The surface this nanobody covers is built mostly from helices, with a few loop residues, and it mixes leucines and aromatic side chains with polar and charged groups. It belongs to a transcriptional regulator from Bacteroidota, and the sequence shown may be a single domain of that protein.

Target sequence: MPISLQGRHRYYTFKTAEVAQVVESMASLLPLQDGGKKIKKPKPSGITYARTCYDHVAGKLGVSLTESLVQYGVLQPTEKAYDLTKKGQEWFLSLGVDTEALRQQKRSFAHQCLDWSERRAHLAGALGASMLQIMLDNDWVRKKKNTRELLITPKGKLELHDLLKLEI

Starting nanobody: QVQLQESGGGLVQPGGSLRLSCTASESNIRILDMGWYRQISGKERELVARIFTVIGRIDYSDSVKGRFTITRDNTKNTVYLQMNSLKRGDTAVYYCNALVTLRDDILNIWGQGTQVTVSS

Computed backbone of the complex, before any changes:
Amino acid sequence: MPISLQGRHRYYTFKTAEVAQVVESMASLLPLQDGGKKIKKPKPSGITYARTCYDHVAGKLGVSLTESLVQYGVLQPTEKAYDLTKKGQEWFLSLGVDTEALRQQKRSFAHQCLDWSERRAHLAGALGASMLQIMLDNDWVRKKKNTRELLITPKGKLELHDLLKLEI
Amino acid sequence: QVQLQESGGGLVQPGGSLRLSCTASESNIRILDMGWYRQISGKERELVARIFTVIGRIDYSDSVKGRFTITRDNTKNTVYLQMNSLKRGDTAVYYCNALVTLRDDILNIWGQGTQVTVSS
């Protein structure tokens, strides 16, 4: 059964993460299909290129980052989550992240979040949140004012390429 | 295979100074972080100082802040630990540690250790 909206906050407010996911899911239901016509792959731009999804990276950047983490051997996908490899523990340690402390949080450690604009998964959970925070703190990305759009910096492009072989 | 070469330990009087150095042996590596731990006899190994080269952060243990300074030679795979105002409690084996990449592998490397003895 799906998770009930009857959680401890139902009577006062929805949780911000859950509200954000519902809004994004509903936006993806807008009639944008061309009736089976072949769709040219548009260049991702603006919010489809990079955005926040609550507290983690989404859009082309978010999916590409996640796939590079898998390809470089930091993460191993499971059915609905990611396992952090030993190489991955060291990788996050080099960025100042104590991944065992993240496992102690009262939230998912690392799960797959479907990115509607890319139709592929991006990294969510405590690890996804930590990744976004690292990128903000080190000026690899910046938030655009009054939107969910993220702007990747030249520094971020270089560092992510060096660390993960990310091509963006 | 990557090895760490440590030097600079020895015997010194309280209030004295020593400088440790640690060099990674390979030229085709990237240092992700590098620093020093120490093991006081009968205790677990503890952090002394560490440079996280990717994020530009330096961590010191509280017991050495203001007395020890870690620096990195940007042209070499070398870190230095300048230890000033040494106390008897600083007597330990000091180990260099580095996290490096080599051909896309991540390696966690420890030195053999160098003895620092502070005695009157």

Each chain is numbered sequentially, without an antibody numbering scheme. All structures and binding effects here are model predictions, and experiments might show something different. Each design is made from, and compared with, the best one so far, called the reference.

## Design 1: R57H/R103G

For R57H/R103G, the predicted direction of binding is upward. In the binder's CDR2, R57 only grazes target G96, and H57 has no lasting partner. In CDR3, R103 makes no steady contact, whereas G103 forms a backbone hydrogen bond to target Y72, perhaps because glycine lets the loop bend more freely. Binder L32 and I55 loosen their hold on target S94 and N138, respectively. Both replacements enter the reference.

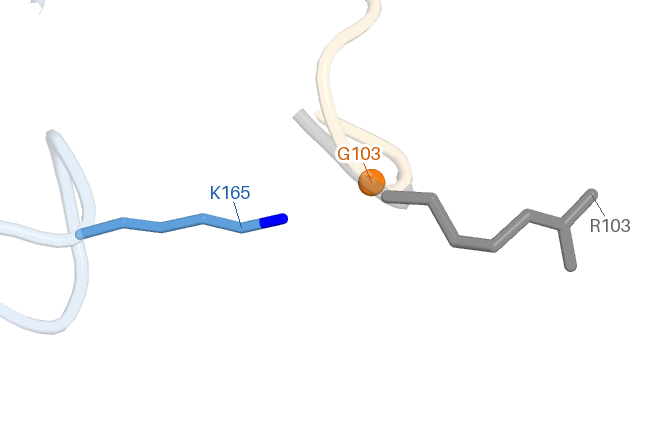
R103G near target K165, with the old binder laid onto the new pose, the old side chain gray, the new residue orange and the target blue. Throughout, dashed lines are the polar contacts of just the one model drawn; the text follows the consensus of the predictions, so the two can differ.

## Design 2: L32D/L99W

Under L32D/L99W, interaction with the target is predicted to be strongly disfavored. Binder L32, in CDR1, lightly touches target W91, S94 and L163, while L99, in CDR3, rests against target E90. The variant cannot be placed reliably. A carboxylate beside nonpolar groups may be costly, as may the bulk of tryptophan. The reference stands.

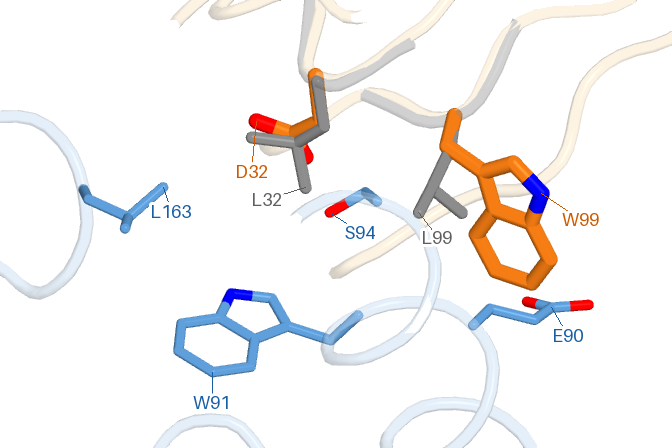
L99W and L32D laid onto the earlier pose, with target E90, W91, S94 and L163.

## Design 3: I55V/L99F/D104Y

I55V/L99F/D104Y is a large predicted loss for binding and is set aside. It shortens binder I55, which meets target L95 from CDR2, and puts rings at binder 99, beside target E90, and at CDR3 position 104, which skims target Q71 and Y72. With no dependable bound arrangement, the contacts cannot show which change is responsible.

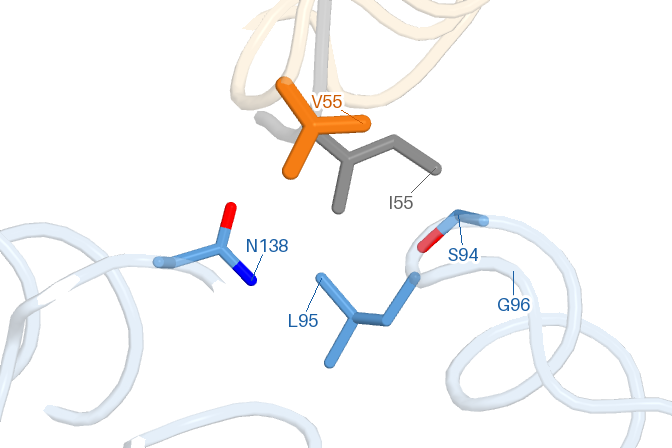
I55V laid onto the earlier pose, with target S94, L95, G96 and N138.

## Design 4: R30H/V54Y/L99N

Variant R30H/V54Y/L99N behaves in the model as a severely compromised binder, with an uncertain position on the target. In the reference, which is retained, CDR1 residue R30 forms salt bridges with target E159 and D162, and CDR2 residue V54 nestles among target L95, W140 and L163. Histidine is shorter than arginine and mostly uncharged, tyrosine may overfill the valine's site, and asparagine offers target E90 less nonpolar surface than leucine.

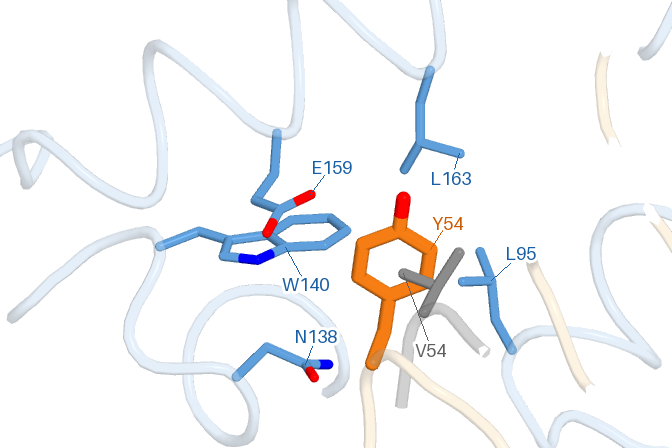
V54Y with target L95, N138, W140, E159 and L163.

## Design 5: F52S/D105L

The F52S/D105L variant is predicted to be a much weaker binder than the reference and is dropped. Binder F52, in CDR2, only brushes target L93 and S94, as CDR3 residue D105 does target Y72. Such faint contacts do not explain so large a loss, and the variant yields no trustworthy complex to inspect.

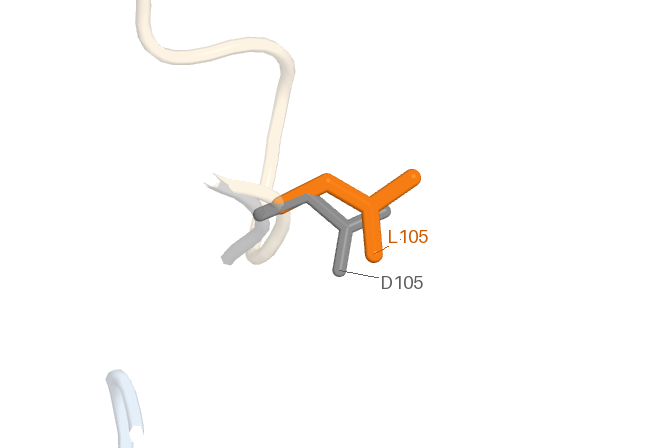
D105L laid onto the earlier pose, with no target residue near enough to draw.

## Design 6: R30N/L32Y/F52N

R30N/L32Y/F52N, within the binder's CDR1 and CDR2, strongly disfavors predicted binding. Asparagine at 30 lacks the charge that pairs with target E159 and D162, tyrosine at 32 adds bulk near target W91 and L163, and position 52 loses its ring. Any of these could contribute, but no clear binding mode emerges. The reference is unchanged.

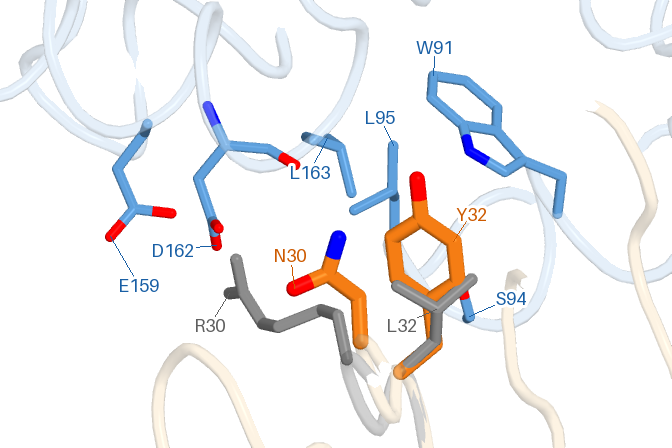
L32Y and R30N laid onto the earlier pose, with target W91, S94, E159, D162 and L163.

## Design 7: H57R/V100F/I106L

With H57R/V100F/I106L, predicted binding moves sharply upward. In CDR3, binder I106 lies against target Y72 and W91. L106 keeps both and adds packing and a backbone hydrogen bond with target K87. Leucine branches farther from the backbone than isoleucine, which may let the loop settle more closely.

Binder L32 also gains firmer contact with target L163. The restored R57 merely grazes target G96, and binder 100 has no steady partner before or after. L106 is therefore the likeliest contributor, though it is not tested alone. All three replacements are carried forward.

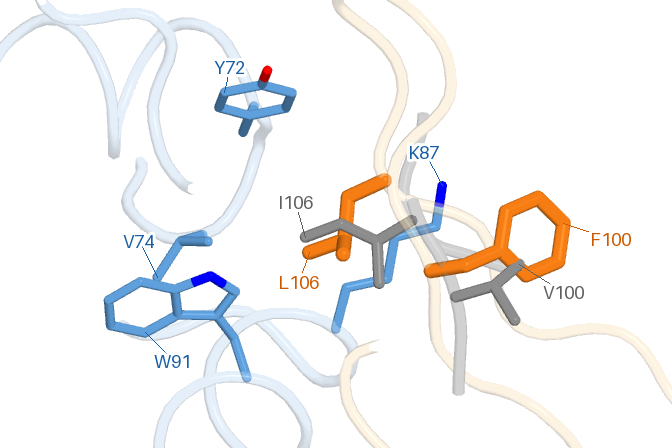
I106L and V100F with target Y72, V74, K87 and W91.

## Design 8: L32Y/D105G

Under L32Y/D105G, interaction is expected to be heavily disfavored. Binder Y32 still meets target L163, as leucine does, and G105 gives up only a glancing contact with target Y72. The contacts leave the loss unexplained, although crowding at 32 or a looser CDR3 is possible. Neither replacement is kept.

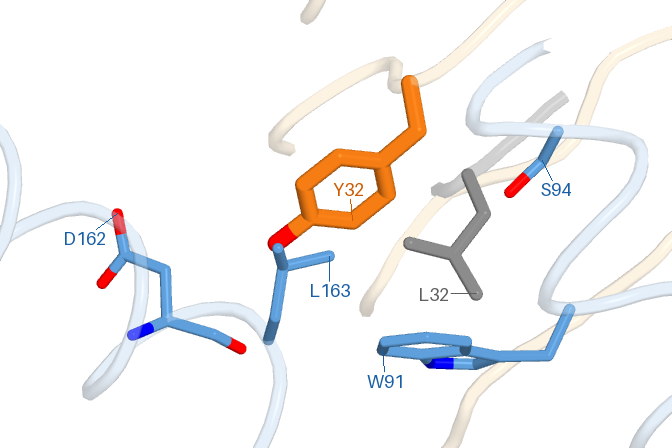
L32Y with target W91, S94, D162 and L163.

## Design 9: F52R/G103D

F52R/G103D is a large loss for computed binding. Binder F52 now sits against target L93 and S94, and R52 preserves both contacts while adding a hydrogen bond to the L93 backbone. Binder D103 retains the backbone bond to target Y72. Since these contacts survive, the cost may lie in stripping water from the new charges or in losing glycine's flexibility. The reference holds.

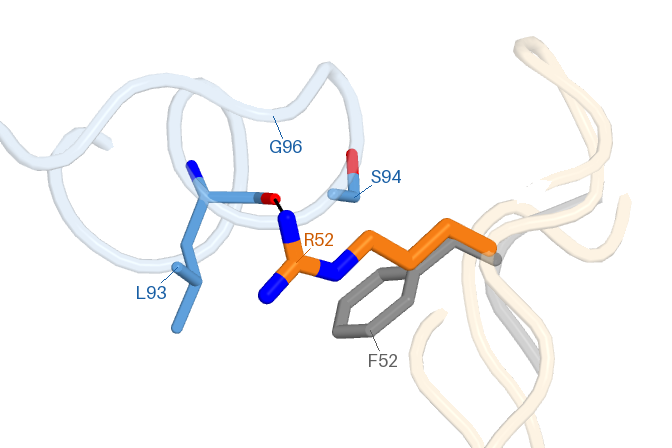
F52R with target L93, S94 and G96.

## Design 10: F52I/L106I/L107Q

Variant F52I/L106I/L107Q is modelled as a badly compromised binder, without a reliable placement, and is discarded. It removes the ring beside target L93 and S94, returns binder 106 to isoleucine, and makes binder 107, at the fringe of target K87, polar. The result fits a preference for leucine at 106 without isolating it.

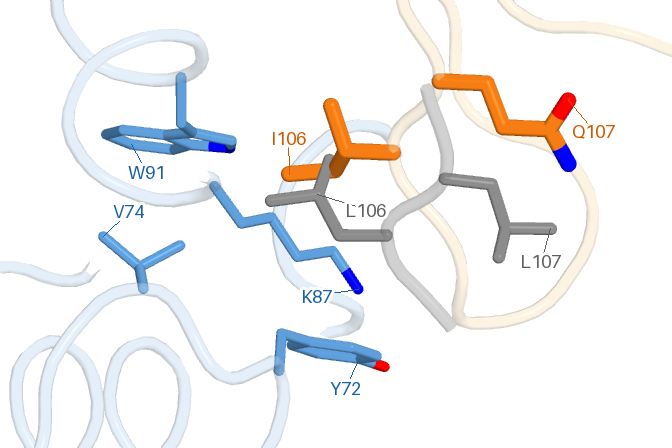
L106I and L107Q with target Y72, V74, K87 and W91.

## Design 11: L32Y/L106V

The L32Y/L106V variant is predicted to bind far more weakly than the reference, which stays. Its bound geometry is unresolved. Valine may be too short to span target Y72, K87 and W91 as binder L106 does, but the tyrosine introduced beside target L163 also accompanies the loss in design 8.

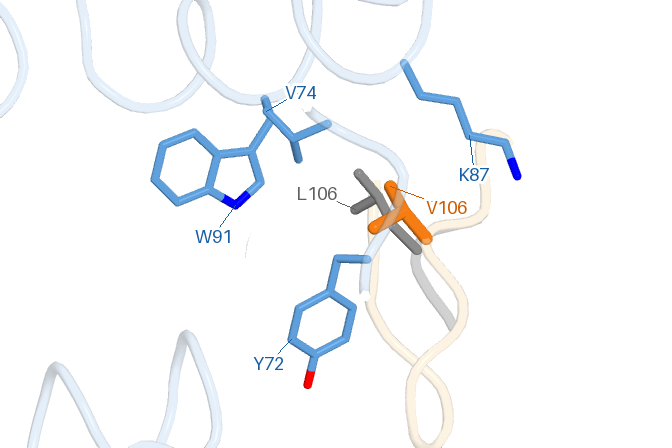
L106V laid onto the earlier pose, with target Y72, V74, K87 and W91.

## Design 12: D33L/F52E/D105S

D33L/F52E/D105S, spread across all three binding loops, strongly disfavors modelled binding and is not adopted. In the reference, binder D33 leans on target S94, F52 covers target L93 and S94, and D105 skims target Y72. Exchanging the ring for a carboxylate is a plausible liability, but there is no credible complex in which to check this.

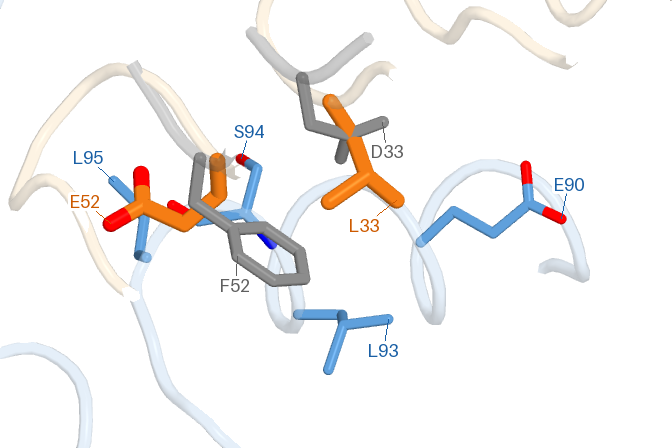
F52E and D33L with target E90, L93, S94 and L95.

## Design 13: G103S/L106I

For G103S/L106I, the predicted direction of binding is steeply downward. Binder S103 loses the backbone bond to target Y72. Binder I106 touches target K87, E90 and W91, but lacks leucine's contact with Y72 and its backbone bond to K87.

The effects spread. Binder R30 loses its salt bridge to target D162, binder D33 leaves target S94, and binder L32 trades target L163 for S94. Binder F52 and I55 pick up target G96 and N138, respectively. This suggests that the binder shifts when CDR3 loses its anchors. The reference is retained.

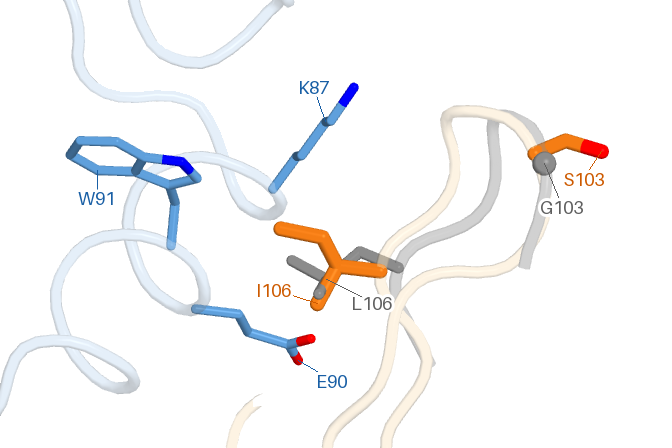
L106I and G103S with target K87, E90 and W91, the old binder laid onto the new pose.

## Design 14: D33I/D104F

Under D33I/D104F, interaction with the target is predicted to be favored. Binder I33 keeps the aspartate's contact with target S94 and extends to L93. Binder D104 only brushes target Q71 and Y72, whereas F104 lies against both and against target K165. Each replacement exchanges a carboxylate for nonpolar surface, which probably suits a neighboring leucine, tyrosine ring or lysine stem. Binder L32 loses its packing with target L163. The pair, whose contributions cannot be separated, joins the reference.

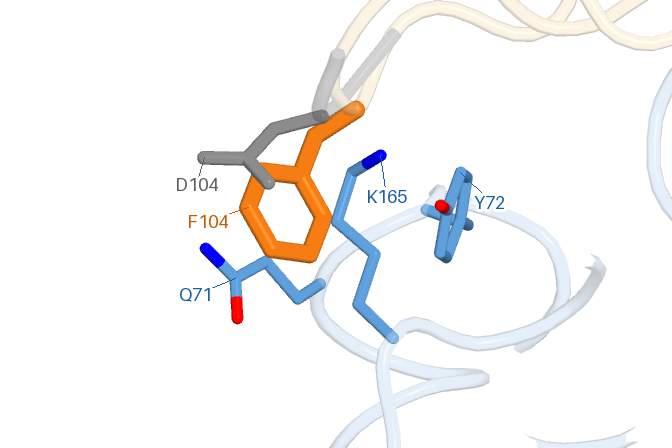
D104F with target Q71, Y72 and K165.

## Design 15: R30L/I33E

R30L/I33E is a large predicted loss for binding. Binder L30 still reaches target L163 but cannot form salt bridges with target E159 and D162. Binder E33 loses target L93 and scarcely meets S94, and binder V54 slips from target L163. Lost charge pairing and poorer nonpolar contact may both matter. Neither replacement is kept.

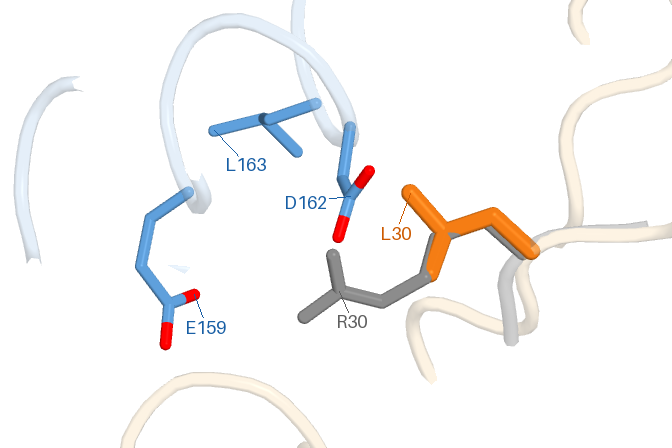
R30L with target E159, D162 and L163.

## Design 16: F52S/V54I/F104D

Variant F52S/V54I/F104D behaves in the prediction as a greatly compromised binder. Binder S52 keeps target S94 but loses L93, binder I54 keeps target L95 and L163 but loses W140, and binder D104 retains only a faint touch on target Y72. New contacts from binder L32, I33 and R50 to target L163, E90 and L93, respectively, apparently fail to compensate. The reference stands.

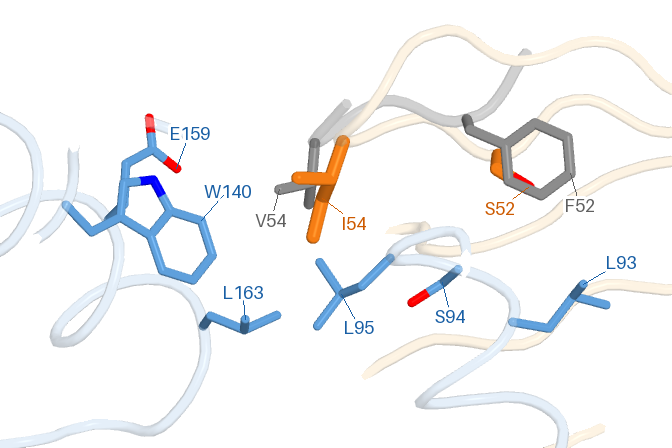
V54I and F52S with target L93, S94, L95, W140, E159 and L163.

## The resulting interface

The best design overall is design 14, which carries D33I/V100F/R103G/D104F/I106L, with position 57 back at its original arginine. It is predicted to bind far better than the starting nanobody, and its interface is modelled with confidence.

Final nanobody: QVQLQESGGGLVQPGGSLRLSCTASESNIRILIMGWYRQISGKERELVARIFTVIGRIDYSDSVKGRFTITRDNTKNTVYLQMNSLKRGDTAVYYCNALFTLGFDLLNIWGQGTQVTVSS

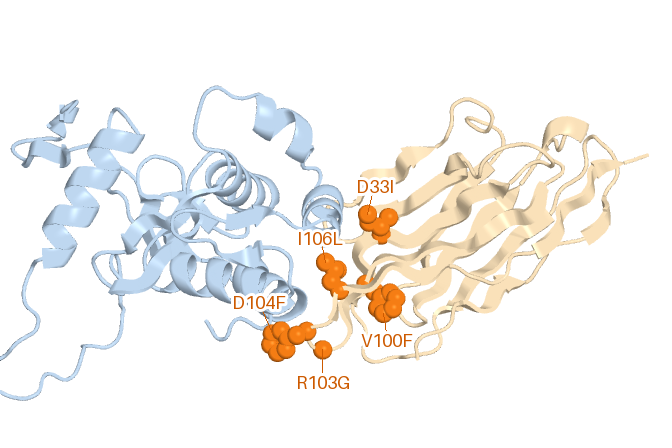
The whole final complex, with the target pale blue, the binder pale orange and side chains that differ from the start as orange spheres.

The predictions favor a largely nonpolar interface supported by charge pairing and backbone hydrogen bonds. They favor arginine at binder 30, facing target E159 and D162, and a compact valine at binder 54 among target L95, W140 and L163. Binder I33 and F52 supply aliphatic and aromatic cover for target L93 and S94, with binder I55 against target L95.

In CDR3, they favor glycine at 103 for its backbone bond to target Y72, phenylalanine at 104 against target Q71, Y72 and K165, and leucine at 106 against target K87 and W91. Binder T101 also touches target Y72, while binder L99 and N108 meet target E90 through packing and a hydrogen bond, respectively.

Because every design combines replacements, the warnings are inferences. The predictions argue against removing the binder's charge at 30 or its ring at 52, enlarging V54, placing acids at 33 or 104, using β-branched residues at 106, and replacing G103. They also counsel caution at binder L32, L99 and D105, where every replacement tried accompanies a large predicted loss despite the modest contacts these residues make.